The target is a DUF4280 domain-containing protein from Planctomycetota. Its binding site consists mostly of loops, rich in proline and other nonpolar residues, with a short helical stretch at one end.

Target sequence: MAGNAVNSGTSTIKCSYGSAPVPFLNVENPSYMVGETPGGTIGNAIPFTNIPTFGQCMCMDNPENAAFDETGVYAPCVPVTESWIPDEPNITFQGLPVLDKATKCMCDWGGEISVETASEIGDFVS

Starting binder, a two-helix minibinder of 64 residues: SERMRKELIRMMREANAELQKYNKIYIEYVMKGEFEKAEKAKKIAEELWEKFRELKRMFKELLQ

The predicted pose of the binder on its target:
Amino acid sequence: MAGNAVNSGTSTIKCSYGSAPVPFLNVENPSYMVGETPGGTIGNAIPFTNIPTFGQCMCMDNPENAAFDETGVYAPCVPVTESWIPDEPNITFQGLPVLDKATKCMCDWGGEISVETASEIGDFVS
Amino acid sequence: SERMRKELIRMMREANAELQKYNKIYIEYVMKGEFEKAEKAKKIAEELWEKFRELKRMFKELLQ
């Protein structure tokens, strides 16, 4: 449901051009808790750290997929991201909007990163 | 040469497979709360990402 908070490990994210969903992770700022694990804010958009690879990137506009016609090897899905686009920008933790089921992040190559599974906990706790 | 192109493709596949392996190890260690081990696995995945990009660049140079 939109408004359900995203938390580390329990919540999953996916990319529209990625081959597999992965857990969302917050290792660097554990003070905001959603259930038993840290919740996320829009700043938790660091590739590898917060956004593990989505397997293979199937986007042919990704420059790392150049030469695919010759190699047959898709690039790893390491998205180029800066920040999540918040659903509820007025619900914040330490000044940063929190992540919920409706939050999106855009990859530079046009991939949409979205929440596959969120927590069962509403994002009205601030 | 064809032999070199085939070898670079093989190395790119290996780097990609190893990257996915360490990405999974990173996730597992974070979920277990083993953050020091998670950081080591992440560093390896990041190095494999750079290796993949270097191999691809070398392959593209052979196509010229």

All structures and affinity changes described here were computed, not measured. In the starting model, both binder helices met the target loops around Phe48 and Pro76. The turn between the helices lay near target Val27, and their free ends near target Glu70 and Thr71. Each step altered the parent sequence, meaning the best design up to that point, and was compared with it.

## Step 1: Y26T/R53H

Y26T/R53H was expected to reduce affinity sharply. Binder Tyr26 had rested against target Leu25, Phe48 and Thr49 and hydrogen-bonded to the Thr49 backbone, while binder Arg53 had formed a salt bridge with target Glu64. Threonine lacks tyrosine's reach and histidine is usually uncharged, so both interactions may have suffered, but the variant could not be placed reliably on the target.

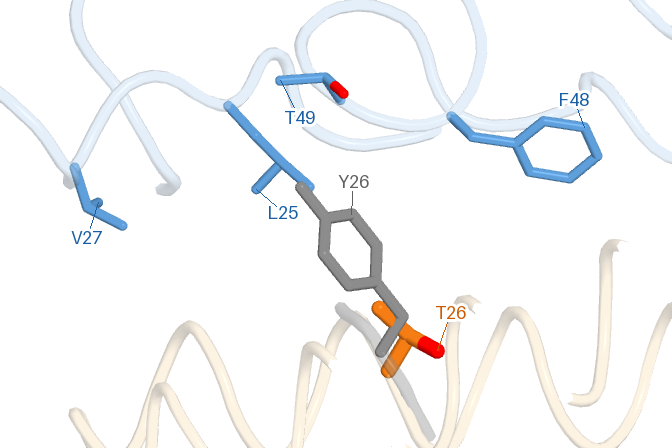
Y26T beside target Leu25, Phe48 and Thr49, with the old side chain gray, the new one orange and target residues blue. Here and below, any dashes link polar atoms that lie close in one sampled model; a bond that most other predictions lack is treated as absent in the text.

## Step 2: Y26E/A45K/F59Y

A large loss of affinity was predicted for Y26E/A45K/F59Y, whose binding geometry was also uncertain. Binder Tyr26 and Ala45 had both touched target Phe48, and charged replacements probably suited that nonpolar ring poorly. The third substitution added a hydroxyl where binder Phe59 had met target Ala67, Glu70 and Thr71, with an effect that could not be separated.

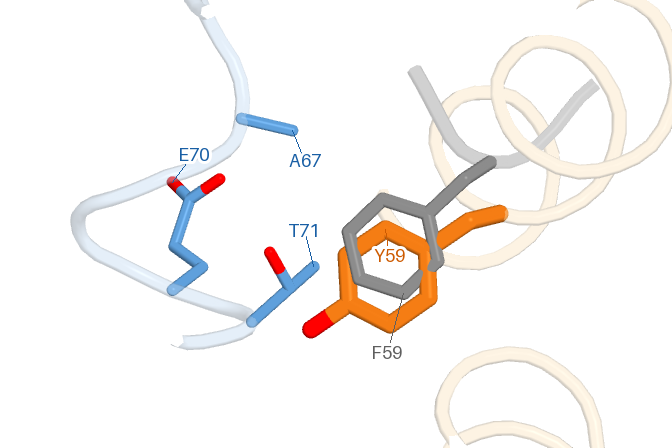
F59Y near target Ala67, Glu70 and Thr71.

## Step 3: I9V/W49F

I9V/W49F was expected to enhance affinity, and both substitutions entered the parent sequence. Binder Val9 still touched target Thr71, and binder Phe49 kept tryptophan's contacts with target Phe48, Glu64, Pro76 and Val78. Elsewhere, binder Leu19 now reached target Thr53. Smaller hydrophobic side chains may have let the helices settle more comfortably, although neither substitution was tested alone.

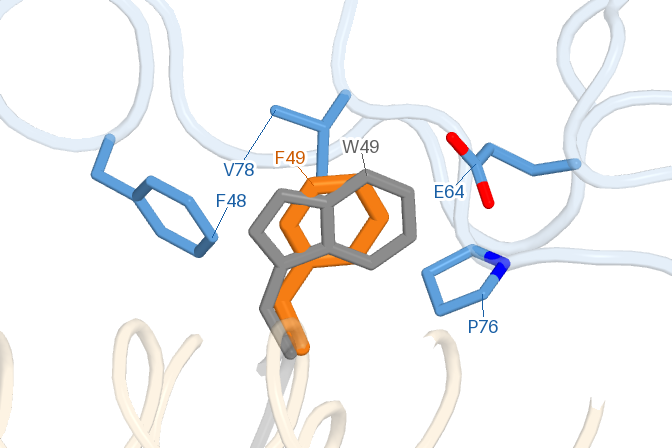
W49F among target Phe48, Glu64, Pro76 and Val78.

## Step 4: V9I/V30I/K60F

With V9I/V30I/K60F, predicted affinity was essentially unchanged, and the parent sequence was retained. Each position kept its target partners: Thr71 for position 9, Leu25 and Val27 for 30, and Ala66 and Ala67 for 60. Binder Gln20 and Asn23 each lost a hydrogen bond to target Thr53, which may have offset any benefit from the added nonpolar surface.

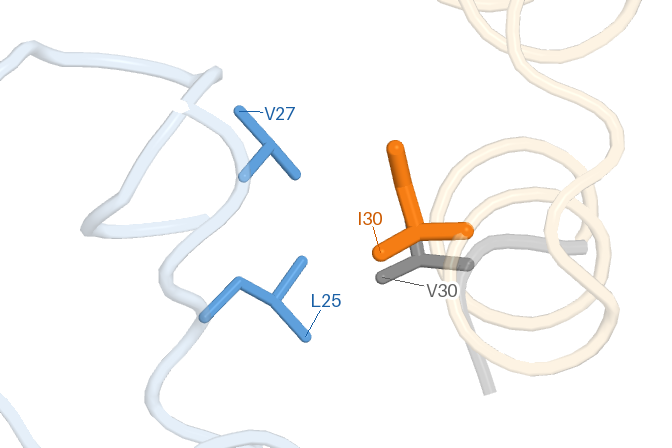
V30I next to target Leu25 and Val27.

## Step 5: N23Q

The single substitution N23Q was expected to enhance affinity and was carried forward. Longer by one methylene, binder Gln23 reached target Phe48 from the first helix while preserving contact with target Pro52 and Thr53, including the hydrogen bond to the Thr53 backbone. Binder Leu19 also gained contact with target Phe48. This packing apparently outweighed the losses: binder Gln20 gave up hydrogen bonds to target Thr53 and Gly55, and binder Phe49 no longer touched target Phe48.

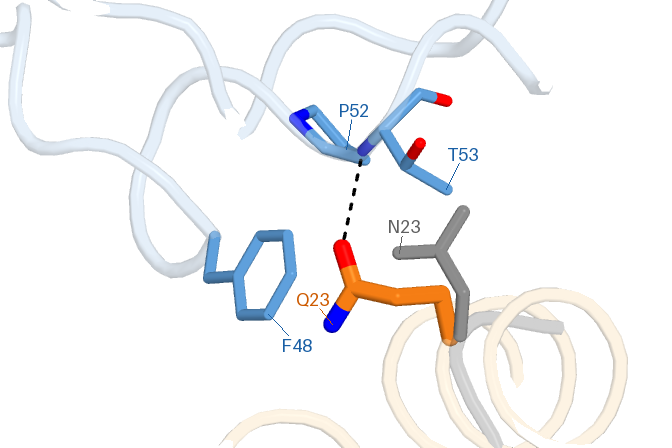
N23Q with target Phe48, Pro52 and Thr53.

## Step 6: L19V/Y26S

Predicted affinity fell steeply with L19V/Y26S. Binder Ser26 made no lasting contact with the target, forfeiting both the packing and the hydrogen bond of tyrosine. Binder Val19 still met target Phe48 and Pro76 but no longer Thr53. Removal of the ring was probably the greater cost, though both shortened side chains could have contributed.

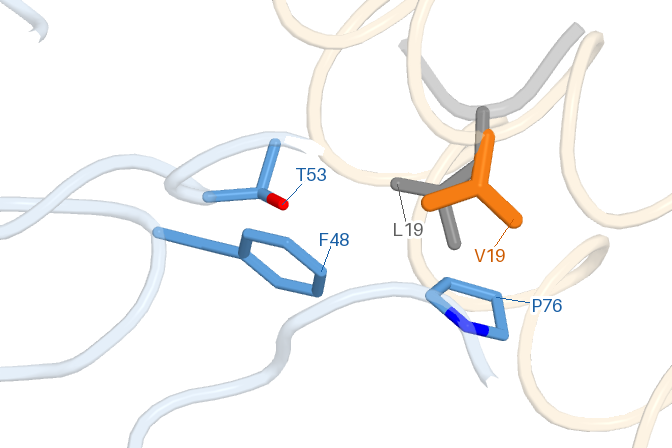
L19V facing target Phe48, Thr53 and Pro76.

## Step 7: F49Y/R53K

F49Y/R53K was expected to reduce affinity. On the second helix, binder Tyr49 touched target Phe48 in place of Glu64, and binder Lys53 stayed beside that glutamate without forming arginine's salt bridge. Looser engagement of target Glu64 was a plausible cause: lysine keeps the positive charge but lacks the flat guanidinium group that pairs well with a carboxylate.

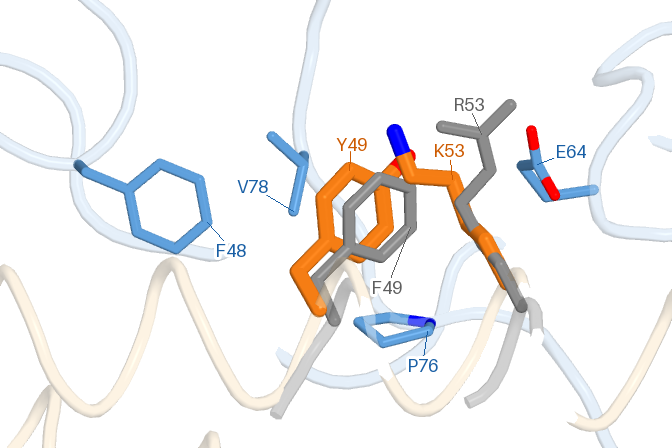
F49Y/R53K alongside target Phe48, Glu64, Pro76 and Val78.

## Step 8: F52M/F59M

For F52M/F59M, the model predicted much weaker binding and gave no dependable arrangement of the complex. Binder Phe52 had covered target Val73, Ala75 and Pro76, and binder Phe59 had lain against target Glu70 and Thr71. Methionine is hydrophobic too, but its flexible chain may have been a poor replacement for a broad, rigid ring at one or both positions.

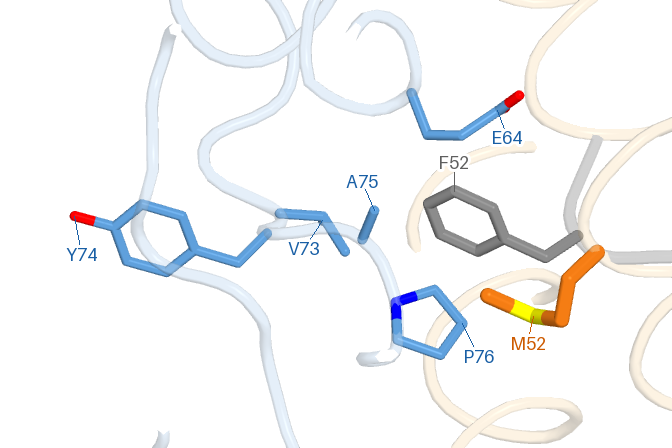
F52M, with the variant overlaid on the parent's pose, near target Val73, Ala75 and Pro76.

## Step 9: F35M/E46R/F52W

F35M/E46R/F52W was expected to enhance affinity and became the new parent sequence. Binder Trp52 retained target Val73, Ala75 and Pro76, and its larger ring also reached target Glu64. Binder Met35 settled against target Val27, which phenylalanine had only grazed, while binder Arg46 met target Phe48 as glutamate had. Broader packing may have compensated for a lost hydrogen bond between binder Asn16 and the target Tyr74 backbone, but no single substitution could be credited.

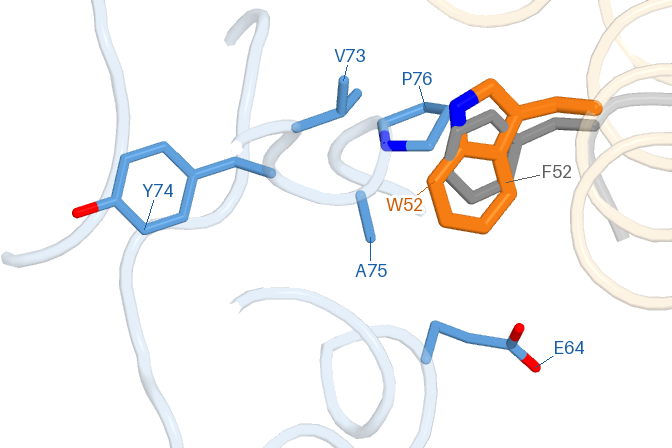
F52W against target Glu64, Val73, Ala75 and Pro76.

## Step 10: N16M/K32A

N16M/K32A was expected to reduce affinity greatly. Binder position 32 had no persistent target contact before or after. Binder Met16 kept target Pro76 and added Gln56, but along the same helix Leu19, Gln20 and Met31 lost contact with target Phe48, Gly55 and Pro23, respectively. The longer side chain may have disturbed the seating of that helix.

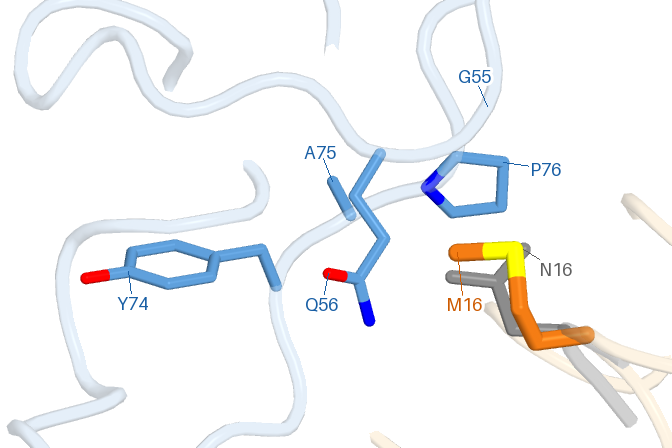
N16M near target Gly55, Gln56 and Pro76.

## Step 11: R13K/K42R/F59W

Lower affinity was predicted for R13K/K42R/F59W. Binder Lys13 lacked arginine's hydrogen bond to the target Gly72 backbone, and binder Arg42 touched target Thr49 without the hydrogen bond that lysine had made. Binder Trp59 reached target Ala67, but its neighbors Lys56 and Lys60 lost that contact. The exchanges preserved charge yet seemed to sacrifice useful hydrogen-bond geometry.

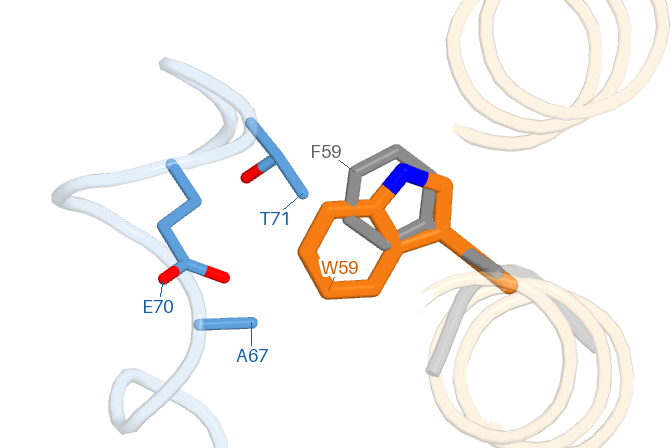
F59W beside target Ala67, Glu70 and Thr71.

## Step 12: N16M/M31I

The pair N16M/M31I brought a large drop in expected affinity. Binder Met16 spread beyond target Pro76 to Gln56 and Ala75, while the shorter, branched binder Ile31 kept target Gly9 but lost Pro23. Binder Lys56 and Lys60 also parted from target Ala67, suggesting that bulk at position 16 came at the expense of fit elsewhere.

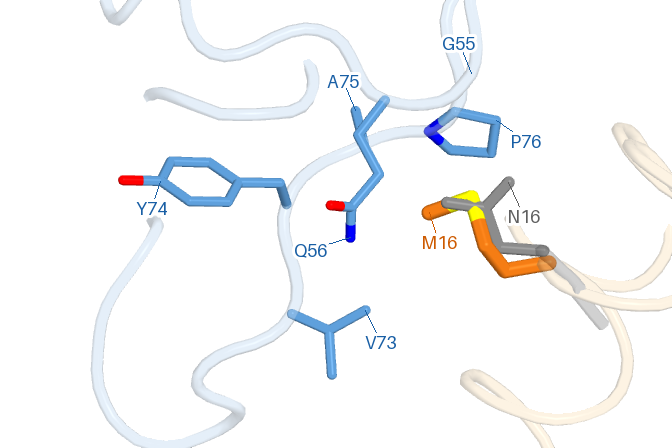
N16M with target Gln56, Ala75 and Pro76.

## Step 13: N16M/M31I/E54L

N16M/M31I/E54L was likewise expected to reduce affinity severely. Binder Met16 and Ile31 made the same contacts as in the previous step, and position 54 did not engage the target consistently as either glutamate or leucine. The second helix appeared to loosen: binder Phe49 lost target Glu64, binder Trp52 lost target Val73, and the salt bridge from binder Lys56 to that glutamate disappeared.

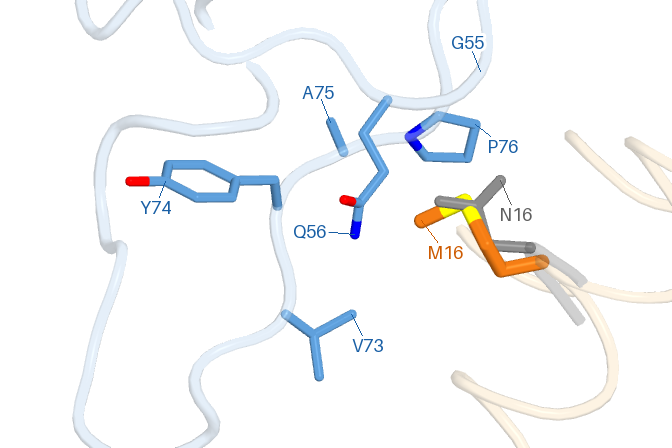
N16M amid target Gln56, Val73, Ala75 and Pro76.

## Step 14: Y26W/V30Y

Modelled affinity was far lower with Y26W/V30Y, and no trustworthy bound structure emerged. Binder Tyr26 and Val30, a helical turn apart, had shared target Leu25. Enlarging both may have overcrowded this patch, and tryptophan also lacks the hydroxyl with which tyrosine could bond to the target Thr49 backbone.

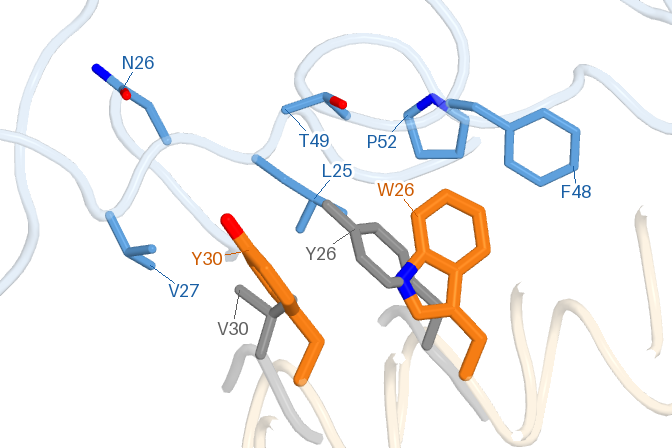
Y26W/V30Y by target Leu25, Val27, Phe48 and Thr49.

## Step 15: Q23N/R46E/F49L

Q23N/R46E/F49L was expected to reduce affinity strongly. Binder Asn23 lost both target Phe48 and the hydrogen bond to the target Thr53 backbone, and binder Leu19 separated from those same residues. Binder Leu49 exchanged target Glu64 for Phe48, which binder position 46 continued to touch. The result was consistent with the earlier preference for Gln23, although the other substitutions may have shared the cost.

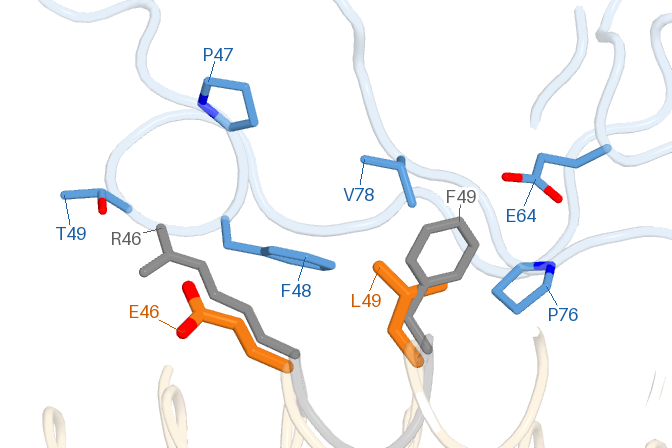
R46E/F49L around target Phe48, Glu64, Pro76 and Val78.

## Step 16: N16M/R46E

A steep reduction in affinity was predicted for N16M/R46E. Binder Met16 again added target Gln56, and binder Glu46 remained against target Phe48. Binder Phe49 and Arg53 lost their packing against target Glu64, as did binder Phe59 against target Glu70. Crowding at position 16 was again plausible, but the charge reversal could also have mattered.

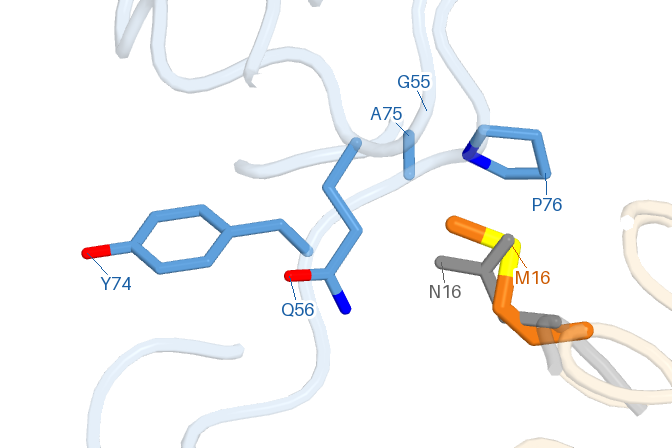
N16M close to target Gln56, Tyr74 and Pro76.

## The resulting design and the target's preferences

The best design came from step 9. It carried I9V/N23Q/F35M/E46R/W49F/F52W and was expected to bind far more strongly than the starting binder.

Final sequence: SERMRKELVRMMREANAELQKYQKIYIEYVMKGEMEKAEKAKKIARELFEKWRELKRMFKELLQ

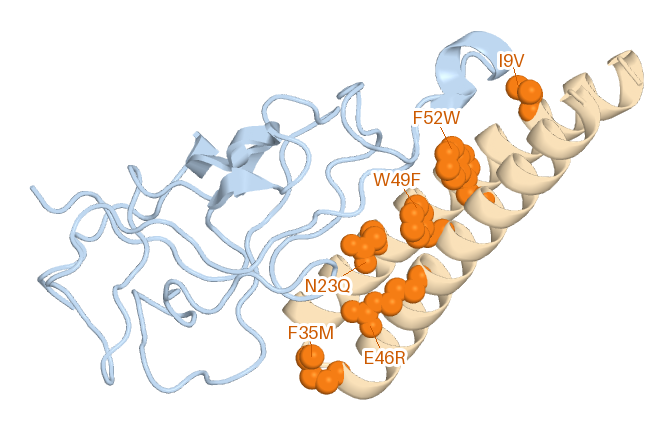
The final complex, with the target pale blue, the binder pale orange and side chains that differ from the start shown as orange spheres.

The predictions favored a binder that covered the loops around target Phe48 and Pro76 with well-fitting, largely nonpolar side chains while hydrogen-bonding to exposed backbone. On the binder's first helix, that meant Leu19 bridging both target residues, Gln23 reaching target Phe48 and the Thr53 backbone, and Tyr26 combining ring packing with a bond to the target Thr49 backbone. Only Gln23 was supported by a single substitution; the other preferences were inferred from combinations.

On the second helix, the favored arrangement placed phenylalanine at 49 and tryptophan at 52 against target Pro76, with binder Arg53 and Lys56 pairing with target Glu64. Binder Lys42 and Arg46 lay by target Phe48, while hydrophobic Val9, Met35 and Phe59 covered the ends of the site.

The predictions argued against replacing binder Tyr26 or putting methionine in place of the small, polar Asn16, since every variant containing either change fared much worse. They also discouraged removing the rings at binder positions 52 and 59 together, and treating lysine and arginine as interchangeable. Extra contacts at one position did not ensure higher predicted affinity, particularly when neighboring side chains lost theirs.